Interviewer: The surface this binder covers combines helices, loops and strands of a ParB/Sulfiredoxin domain-containing protein from Escherichia.

The target sequence is: MSEKLKIVYRPLQELSPYAHNAGTHSPEQVAQLVESIKQFGWTNPVLIDEKGEIIAGHGRVMAAEVLKMDSVPVIVLSGLTDDQKRRTAGR

The starting minibinder, 77 residues long, is: NEKEKRRQELDEIIDALLDILVNLTDIADYLDMMRERAAKQGNPDLADIVARIMQIIAKIIEIIIELIEKYNEAKAQ

Predicted complex (target, then binder):
């Protein structure tokens, strides 16, 4: 059986959110994600590059910081160009 | 050269897959918030329907990530 994508846990402090990415996540959206994680648990893993920069899942990481979680499940996407990372991470 | 042209074509495919992936993760977040709201309002049937949709979206996300990795692998050759 071929192995599926590797979901691994990474400490929050190893993830690098884009500081200038205001993102589309309002404080209200983050609060809703916090409540969802408390009620239902973590769902989709955070997508990061090989350097730990967040490609997708900024809102969940913000919610994890509010919850003071030690680590979160992530998937590492390798081999992306800098332009590809900027286009996705800036969303 | 031919190798550079092939790499550019593969990058264009990866670009499209990444765009789809980010949109799907945004959708998954919206569905997650909808499920929480439905459960909070005492509508477990709606919350269950949303959860079933979220499972489908999660499977599609996994497939897209696998495709991105396959095309990246091809690009490295």
């Amino acid at each position: 059986m071929s192995e599926k994508l590797k979901i691994v846990y990474r400490p929050l402090q190893e993830l690098s959110p884009y500081a200038h990415n205001a993102g589309t996540h309002s404080p209200e959206q983050v609060a809703q994600l916090v409540e969802s994680i408390k009620q239902f648990g973590w769902t989709n893993p955070v997508l990061i590059d090989e350097k730990g920069e967040i490609i997708a899942g900024h809102g969940r990481v913000m919610a994890a910081e509010v919850l003071k979680m030690d680590s979160v499940p992530v998937i590492v996407l390798s081999g992306l160009t800098d332009d590809q990372k900027r286009r996705t991470a800036g969303r | 050269n031919e190798k550079e042209k092939r790499r550019q074509e593969l990058d264009e495919i990866i670009d499209a897959l990444l765009d789809i992936l980010v949109n799907l993760t945004d959708i998954a977040d919206y569905l997650d918030m909808m499920r929480e709201r439905a459960a909070k309002q005492g509508n477990p049937d709606l919350a269950d329907i949303v959860a079933r949709i979220m499972q489908i979206i999660a499977k599609i996300i996994e497939i897209i990530i696998e495709l991105i990795e396959k095309y990246n692998e091809a690009k490295a050759q």

How do they meet?

Designer: The binder's first helix runs from target Gln84, Arg87 and Arg91, past Arg60, to Ser36 and Phe40. Its second helix covers the target's hydrophobic Leu5, Leu47 and Ile75. All structures and outcomes here are computed predictions, not measurements.

Interviewer: In the first helix, binder Leu18 rests against target Leu80, Gln84 and Thr88; in the second, Glu62 grazes target Leu5. If the starting design acquires Leu18His + Glu62Met, which way does binding move?

Designer: Downward, most likely. The binder no longer has a reliable predicted placement, so contacts cannot explain the drop. Polar histidine may suit leucine's partly hydrophobic site poorly.

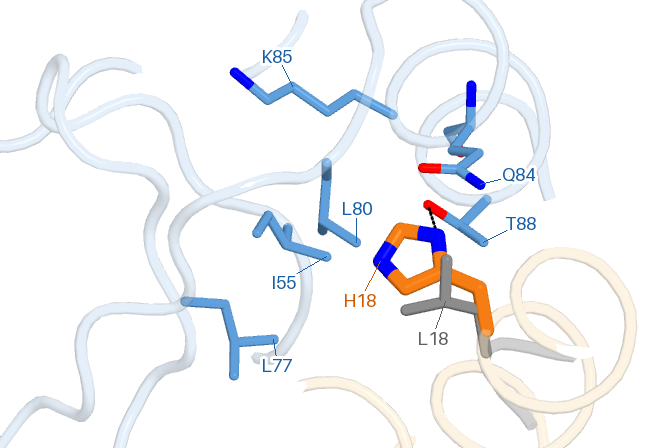
Leu18His is shown with the old side chain gray, the new one orange, and target residues including Leu80, Gln84 and Thr88 blue. These views use one predicted model apiece and draw its polar contacts as dashes; the text counts only contacts that most of the models share.

Interviewer: Binder Lys70, in the second helix, has no lasting contact with the target. Is Lys70Gln worth keeping?

Designer: Not especially; predicted binding barely changes. Glutamine finds no partner either, and the starting design remains the running best.

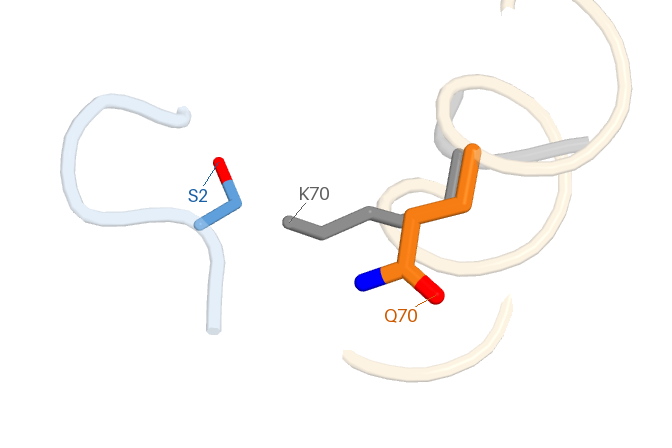
Lys70Gln is shown with target Ser2.

Interviewer: In the first helix, binder Val22 touches target Thr88 and Arg91, and binder Arg35 lies against target Phe40. Does Val22Thr + Arg35Lys strengthen or weaken the complex?

Designer: It weakens it, in the prediction. Both replacements keep those partners, and the shifts elsewhere offer no clear explanation. Threonine may pay a price for putting a hydroxyl where valine has a methyl group.

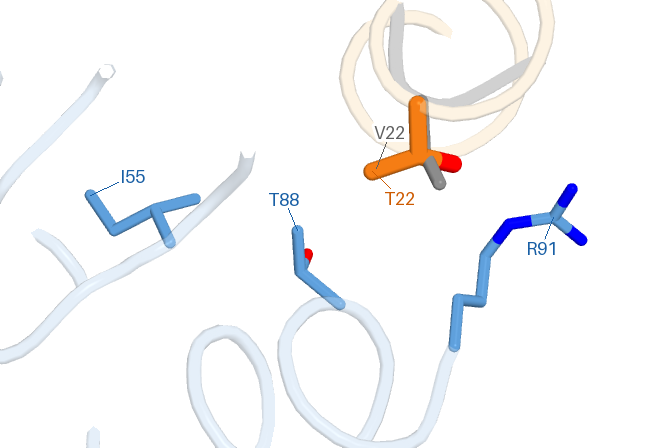
Val22Thr is shown with target Ile55, Thr88 and Arg91.

Interviewer: Binder Glu36, in the first helix, sits against target Glu35 and Ser36, while Glu66, in the second, meets target Leu5. After Glu36Trp + Glu66Ile, does binding go down?

Designer: No, it is predicted to rise, and this becomes the running best. Trp36 adds target Gln32 and Phe40 to the old contacts, and Ile66 covers target Glu3 and Leu5. Each mutation replaces a negative charge near a target glutamate with nonpolar surface, so either could be responsible.

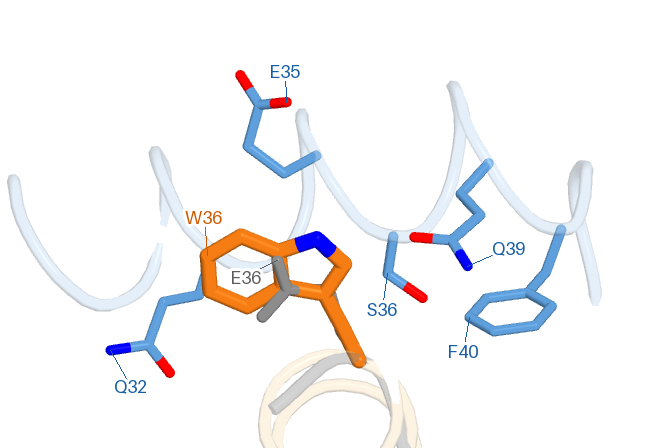
Glu36Trp is shown with target Gln32, Glu35, Ser36 and Phe40.

Interviewer: Binder Lys70 now brushes target Glu3. If this running best acquires Lys70Gln, where does binding go?

Designer: Probably nowhere; the prediction stays flat. Glutamine makes no stable contact, suggesting that the lysine's light touch is worth little.

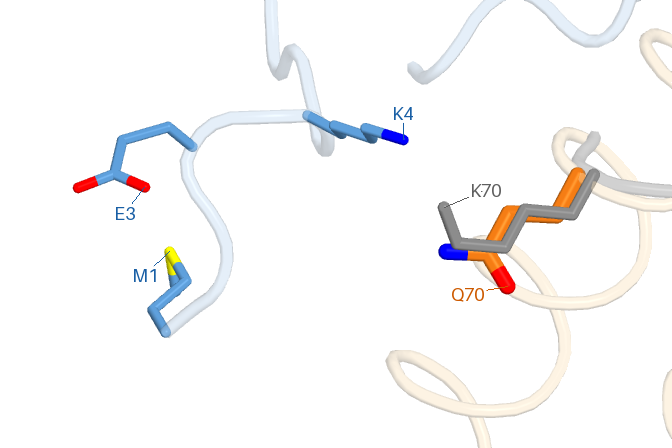
Lys70Gln is shown with target Met1, Glu3 and Lys4.

Interviewer: Would Lys70Arg, replacing that same lysine near target Glu3, be worth adopting?

Designer: Not really; computed binding is about the same, so lysine stays. Arginine does form a salt bridge with target Glu3, but competition from water may leave little net benefit.

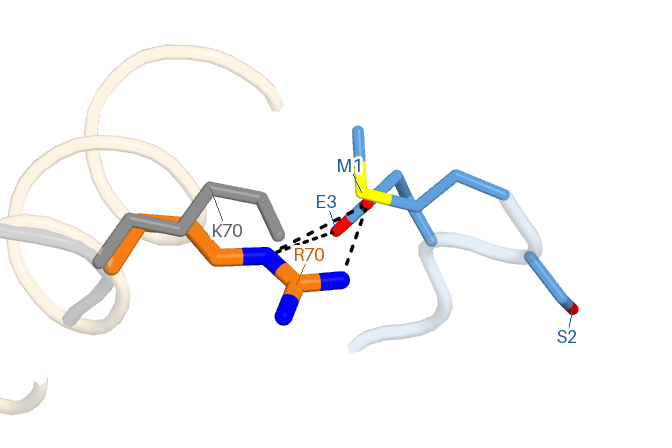
Lys70Arg is shown with target Met1, Ser2 and Glu3.

Interviewer: Binder Val22 contacts target Thr88 and Arg91, and Met33, along the same helix, contacts target Gln29, Gln32 and Leu33. Does Val22Leu + Met33Ile make the complex stronger or weaker?

Designer: Stronger, as modelled, and both mutations carry forward. Leu22 keeps valine's partners, reaches target Ile55 and makes a backbone hydrogen bond to target Arg91. Ile33 retains target Gln32 and Leu33. Leucine's longer hydrophobic reach is a plausible cause, though this design does not separate the two mutations.

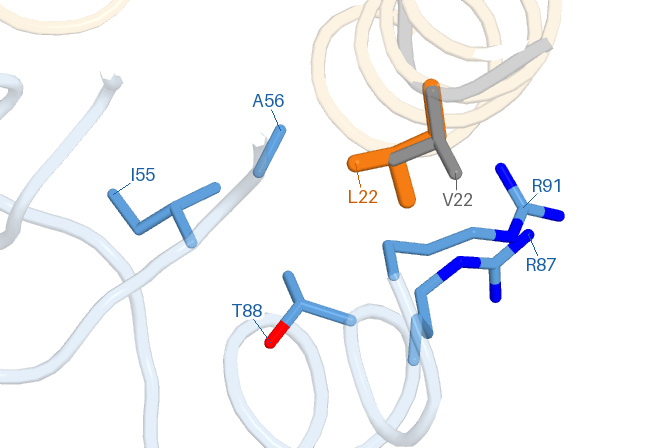
Val22Leu is shown with target Ile55, Thr88 and Arg91.

Interviewer: Binder Ala58, in the second helix, only just reaches target Asn44. Does binding fall with Ala58Arg?

Designer: No, it is expected to stay level, and alanine is retained. Arginine merely skims target Thr43 and Asn44, apparently finding little to hold despite its length.

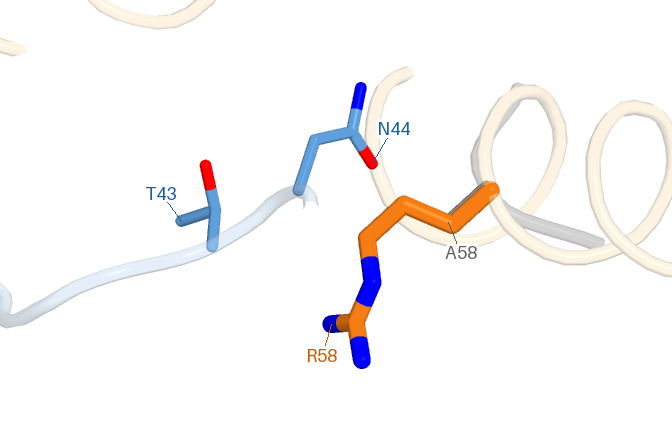
Ala58Arg is shown with target Thr43 and Asn44.

Interviewer: Binder Leu22 sits among target Ile55, Thr88 and Arg91, while Ile61, in the second helix, has no regular target partner. Which way would Leu22Tyr + Ile61Val move binding?

Designer: Downward, the prediction says. Tyr22 has the same neighbors but loses the backbone hydrogen bond to target Arg91. The ring may be too bulky, or the smaller Val61 may loosen the binder's own packing.

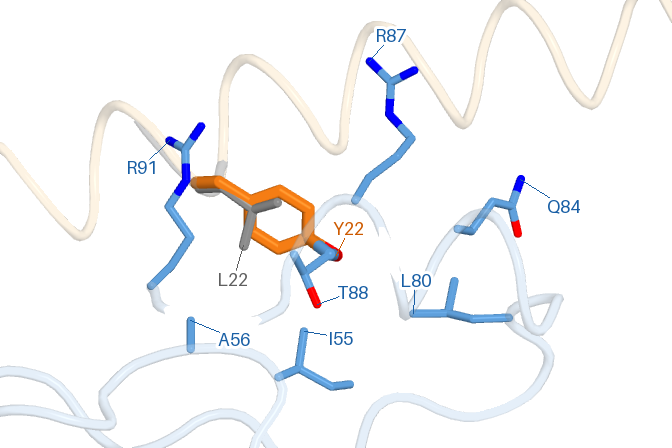
Leu22Tyr is shown with target Ile55, Arg87, Thr88 and Arg91.

Interviewer: In the first helix, binder Asp15 hydrogen-bonds to target Gln84 and leans on Arg87, while binder Ile33 touches target Gln32 and Leu33. Is Asp15Phe + Ile33Ser worth keeping?

Designer: No, predicted binding declines sharply. Phe15 still meets target Arg87 but loses the hydrogen bond, and Ser33 loses target Leu33. Removing both an acid beside arginine and a hydrophobic contact probably loosens the helix's hold at two distant points.

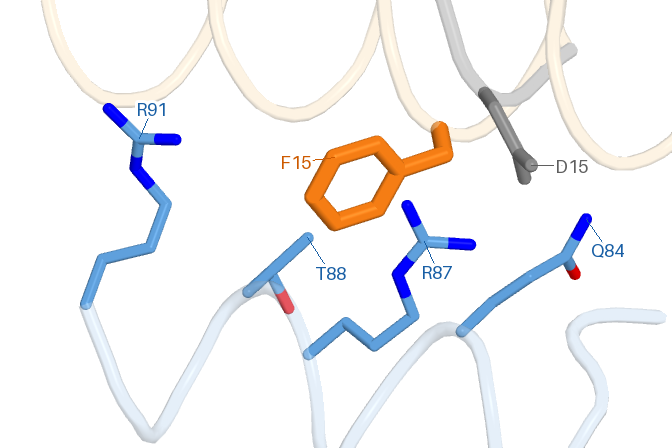
Asp15Phe is shown with target Gln84 and Arg87.

Interviewer: Binder Asp11, early in the first helix, also hydrogen-bonds to target Gln84, and binder Arg35 rests on target Phe40. Does Asp11Thr + Arg35Gln strengthen or weaken the complex?

Designer: It weakens the modelled complex. Thr11 hardly reaches target Gln84, while Gln35 stays on target Phe40. The lost hydrogen bond may matter, as may arginine's flat, charged group beside an aromatic ring. Both designs replacing Arg35 fare worse, but each carries another mutation.

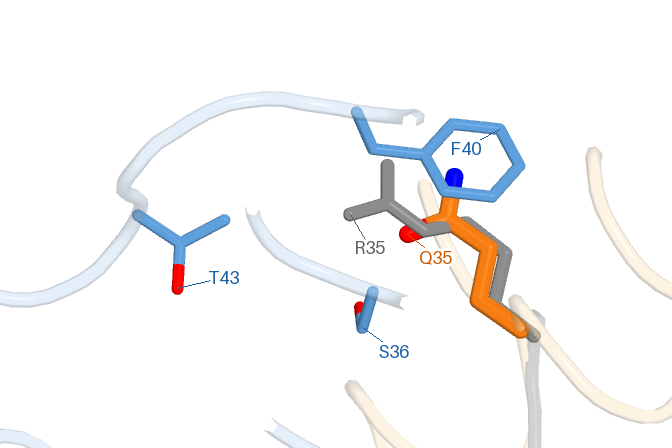
Arg35Gln is shown with target Ser36, Phe40 and Thr43.

Interviewer: Binder Ile33 meets target Gln32 and Leu33, and Ile65, in the second helix, nestles against target Leu5, Leu47 and Ile75. After Ile33Asn + Ile65Phe, does binding drop?

Designer: Yes, it is predicted to drop a long way. No dependable bound arrangement emerges, so the new contacts are unknown. Phenylalanine might crowd the hydrophobic patch, while asparagine, like serine, makes position 33 polar.

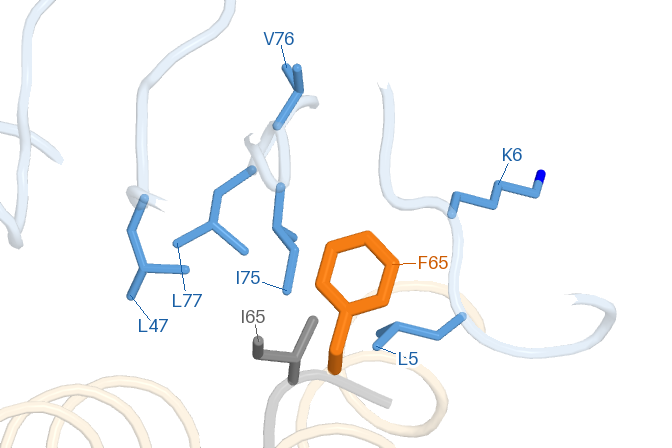
Ile65Phe is shown with target Leu5, Leu47 and Ile75.

Interviewer: Binder Leu22 touches target Ile55, Thr88 and Arg91, and binder Trp36 currently covers target Gln32, Glu35 and Ser36. Where would Leu22Val + Trp36Glu, restoring two starting residues, take binding?

Designer: Most likely down, by the prediction. Val22 loses target Ile55 and the backbone hydrogen bond to Arg91, and Glu36 brings a like charge close to target Glu35. Poorer packing and repulsion would both fit the earlier gains from the opposite mutations.

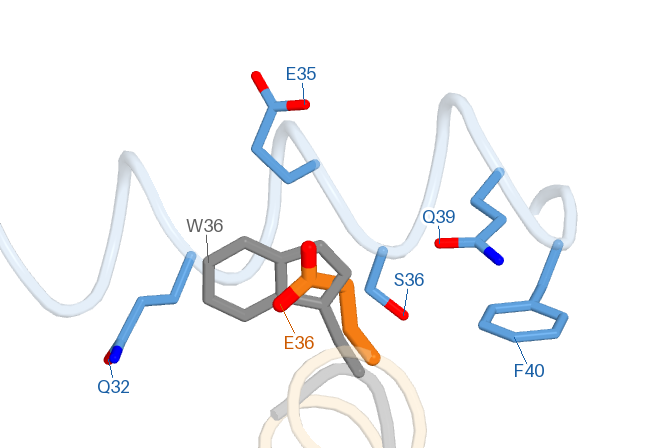
Trp36Glu is shown with target Gln32, Glu35, Ser36 and Phe40.

Interviewer: Binder Asp29, in the first helix, forms a salt bridge with target Arg60, and binder Glu62 lies against target Leu5. Would Asp29Phe + Glu62Arg be worth adopting?

Designer: Not particularly; expected binding hardly moves, so neither is kept. Phe29 gives up the bridge but contacts target His25, Gln29, Leu33 and Gly59, while Arg62 stays on target Leu5. The new packing may offset the lost charge pair.

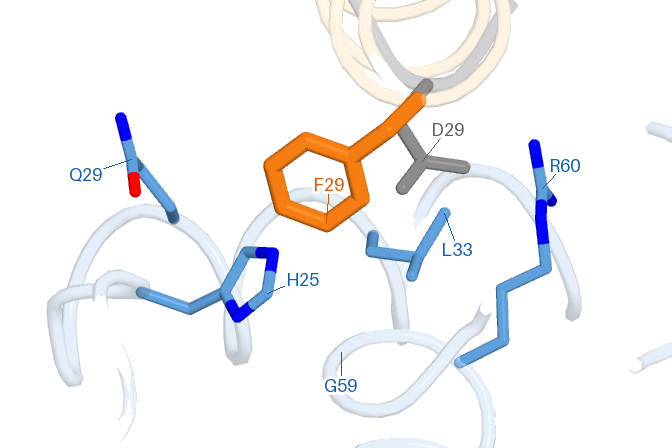
Asp29Phe is shown with target His25, Gln29, Leu33, Gly59 and Arg60.

Interviewer: One helical turn along, binder Asp32 hydrogen-bonds to target Ser36 and Thr43 and also pairs with Arg60. Does Asp32Asn tighten or loosen the complex?

Designer: It is predicted to loosen it. Asparagine preserves the hydrogen bonds but loses the salt bridge. Because this lone mutation keeps nearly the same shape, it points to the value of negative charge near target Arg60.

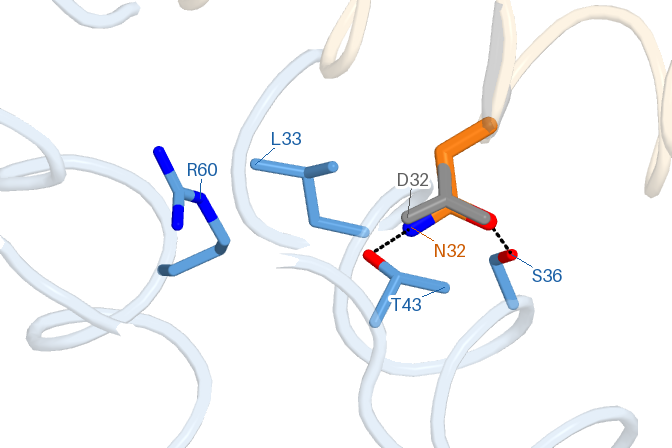
Asp32Asn is shown with target Ser36, Thr43 and Arg60.

Interviewer: Binder Ile14, in the first helix, lightly touches target Leu80 and Gln84, and binder Asp29 pairs with target Arg60. Does binding go down with Ile14Leu + Asp29Arg?

Designer: Yes, computed binding falls steeply. Leu14 grazes only target Gln84. Arg29 meets target His25 and Leu33 and hydrogen-bonds to Gln29, but the salt bridge disappears, as do hydrogen bonds elsewhere to target Gln84 and Arg91. Since the Phe29 design holds level, positive charge near target Arg60 seems a likelier cause than the missing bridge alone, though Leu14 may contribute.

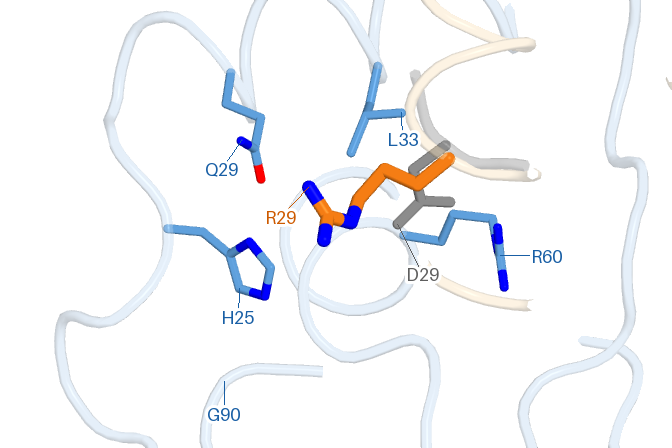
Asp29Arg is shown with target His25, Gln29, Leu33 and Arg60.

Interviewer: Binder Thr25, midway along the first helix, rests on target Ala56. Is Thr25Asp worth keeping?

Designer: Yes, predicted binding improves, making this the running best. Asp25 keeps target Ala56, hydrogen-bonds to the backbone of Gly57 in the same loop and forms a salt bridge with Arg60. Binder Asp32 loses its own bridge and some hydrogen bonding, so position 25 seems the better place for an acid to engage that arginine.

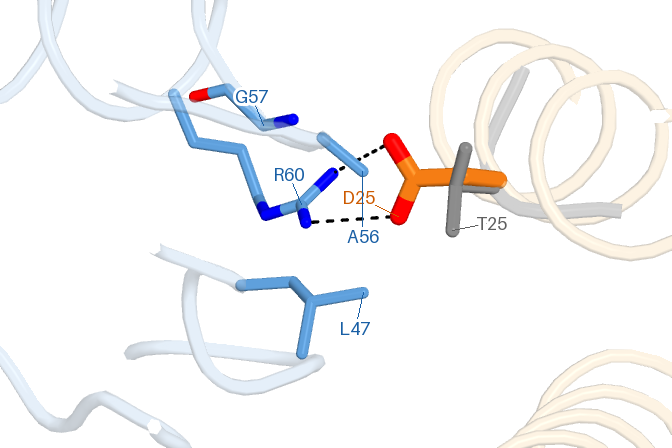
Thr25Asp is shown with target Ala56, Gly57 and Arg60.

Interviewer: Binder Asp32 now just hydrogen-bonds to target Ser36, and Lys40, late in the first helix, has no persistent target contact. Does Asp32Ala + Lys40Ser strengthen or weaken the complex?

Designer: Neither, as modelled, so the running best stands. Ala32 makes a backbone hydrogen bond to target Ser36, and Ser40 brushes target Gln39. Unlike in the Asp32Asn design, binder Asp25 now pairs with target Arg60, which probably makes the charge at position 32 dispensable.

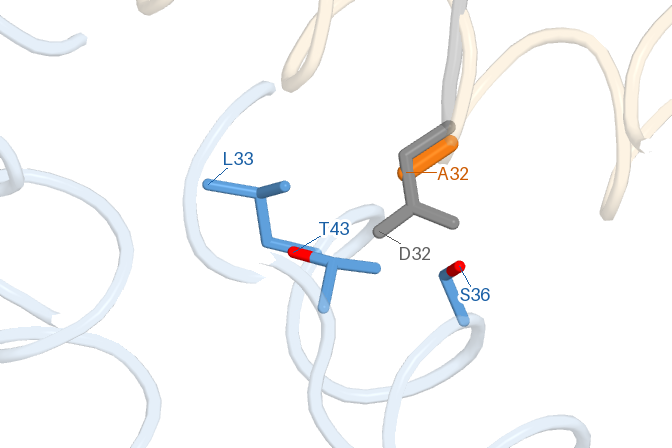
Asp32Ala is shown with target Leu33, Ser36 and Thr43.

Interviewer: Which design comes out best overall?

Designer: The one carrying Val22Leu + Thr25Asp + Met33Ile + Glu36Trp + Glu66Ile. It is predicted to bind far better than the start, with a confidently modelled interface.

Its sequence is: NEKEKRRQELDEIIDALLDILLNLDDIADYLDIMRWRAAKQGNPDLADIVARIMQIIAKIIEIIIILIEKYNEAKAQ

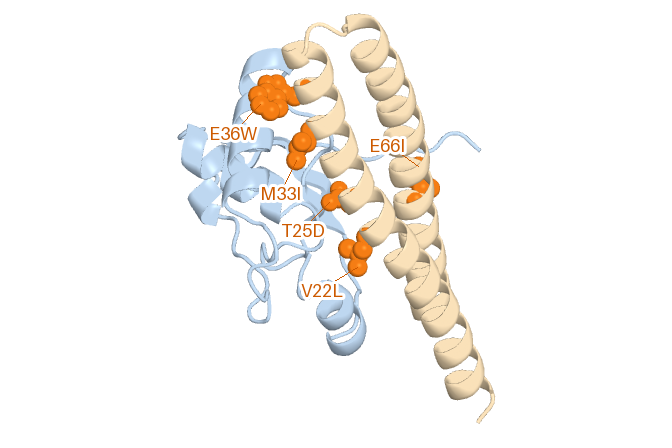
The whole final complex is shown with the target pale blue, the binder pale orange, and side chains that differ from the start as orange spheres.

Interviewer: What does this target want from a binder?

Designer: The predictions favor an acidic first helix facing the target's arginines: binder Asp25 and Asp29 at Arg60, Asp15 and Asp19 at Arg87, and Asp26 at Arg91, with Asp11 and Asp15 hydrogen-bonding to target Gln84.

They also favor well-fitted nonpolar side chains: binder Leu22 reaching target Ile55, Ile33 against target Leu33, and Trp36 joining Arg35 at target Phe40. On the second helix, Ile65 and Ile66 cover the patch around target Leu5.

They disfavor leaving target Arg60 short of acidic partners without compensating packing, or placing positive charge beside it. Other things to avoid, inferred less securely from paired mutations, are an acid at binder position 36, a polar residue at 33, and aromatic bulk at 22 or 65. The mutations tried at binder positions 58 and 70 bring little predicted change, even when one adds a salt bridge.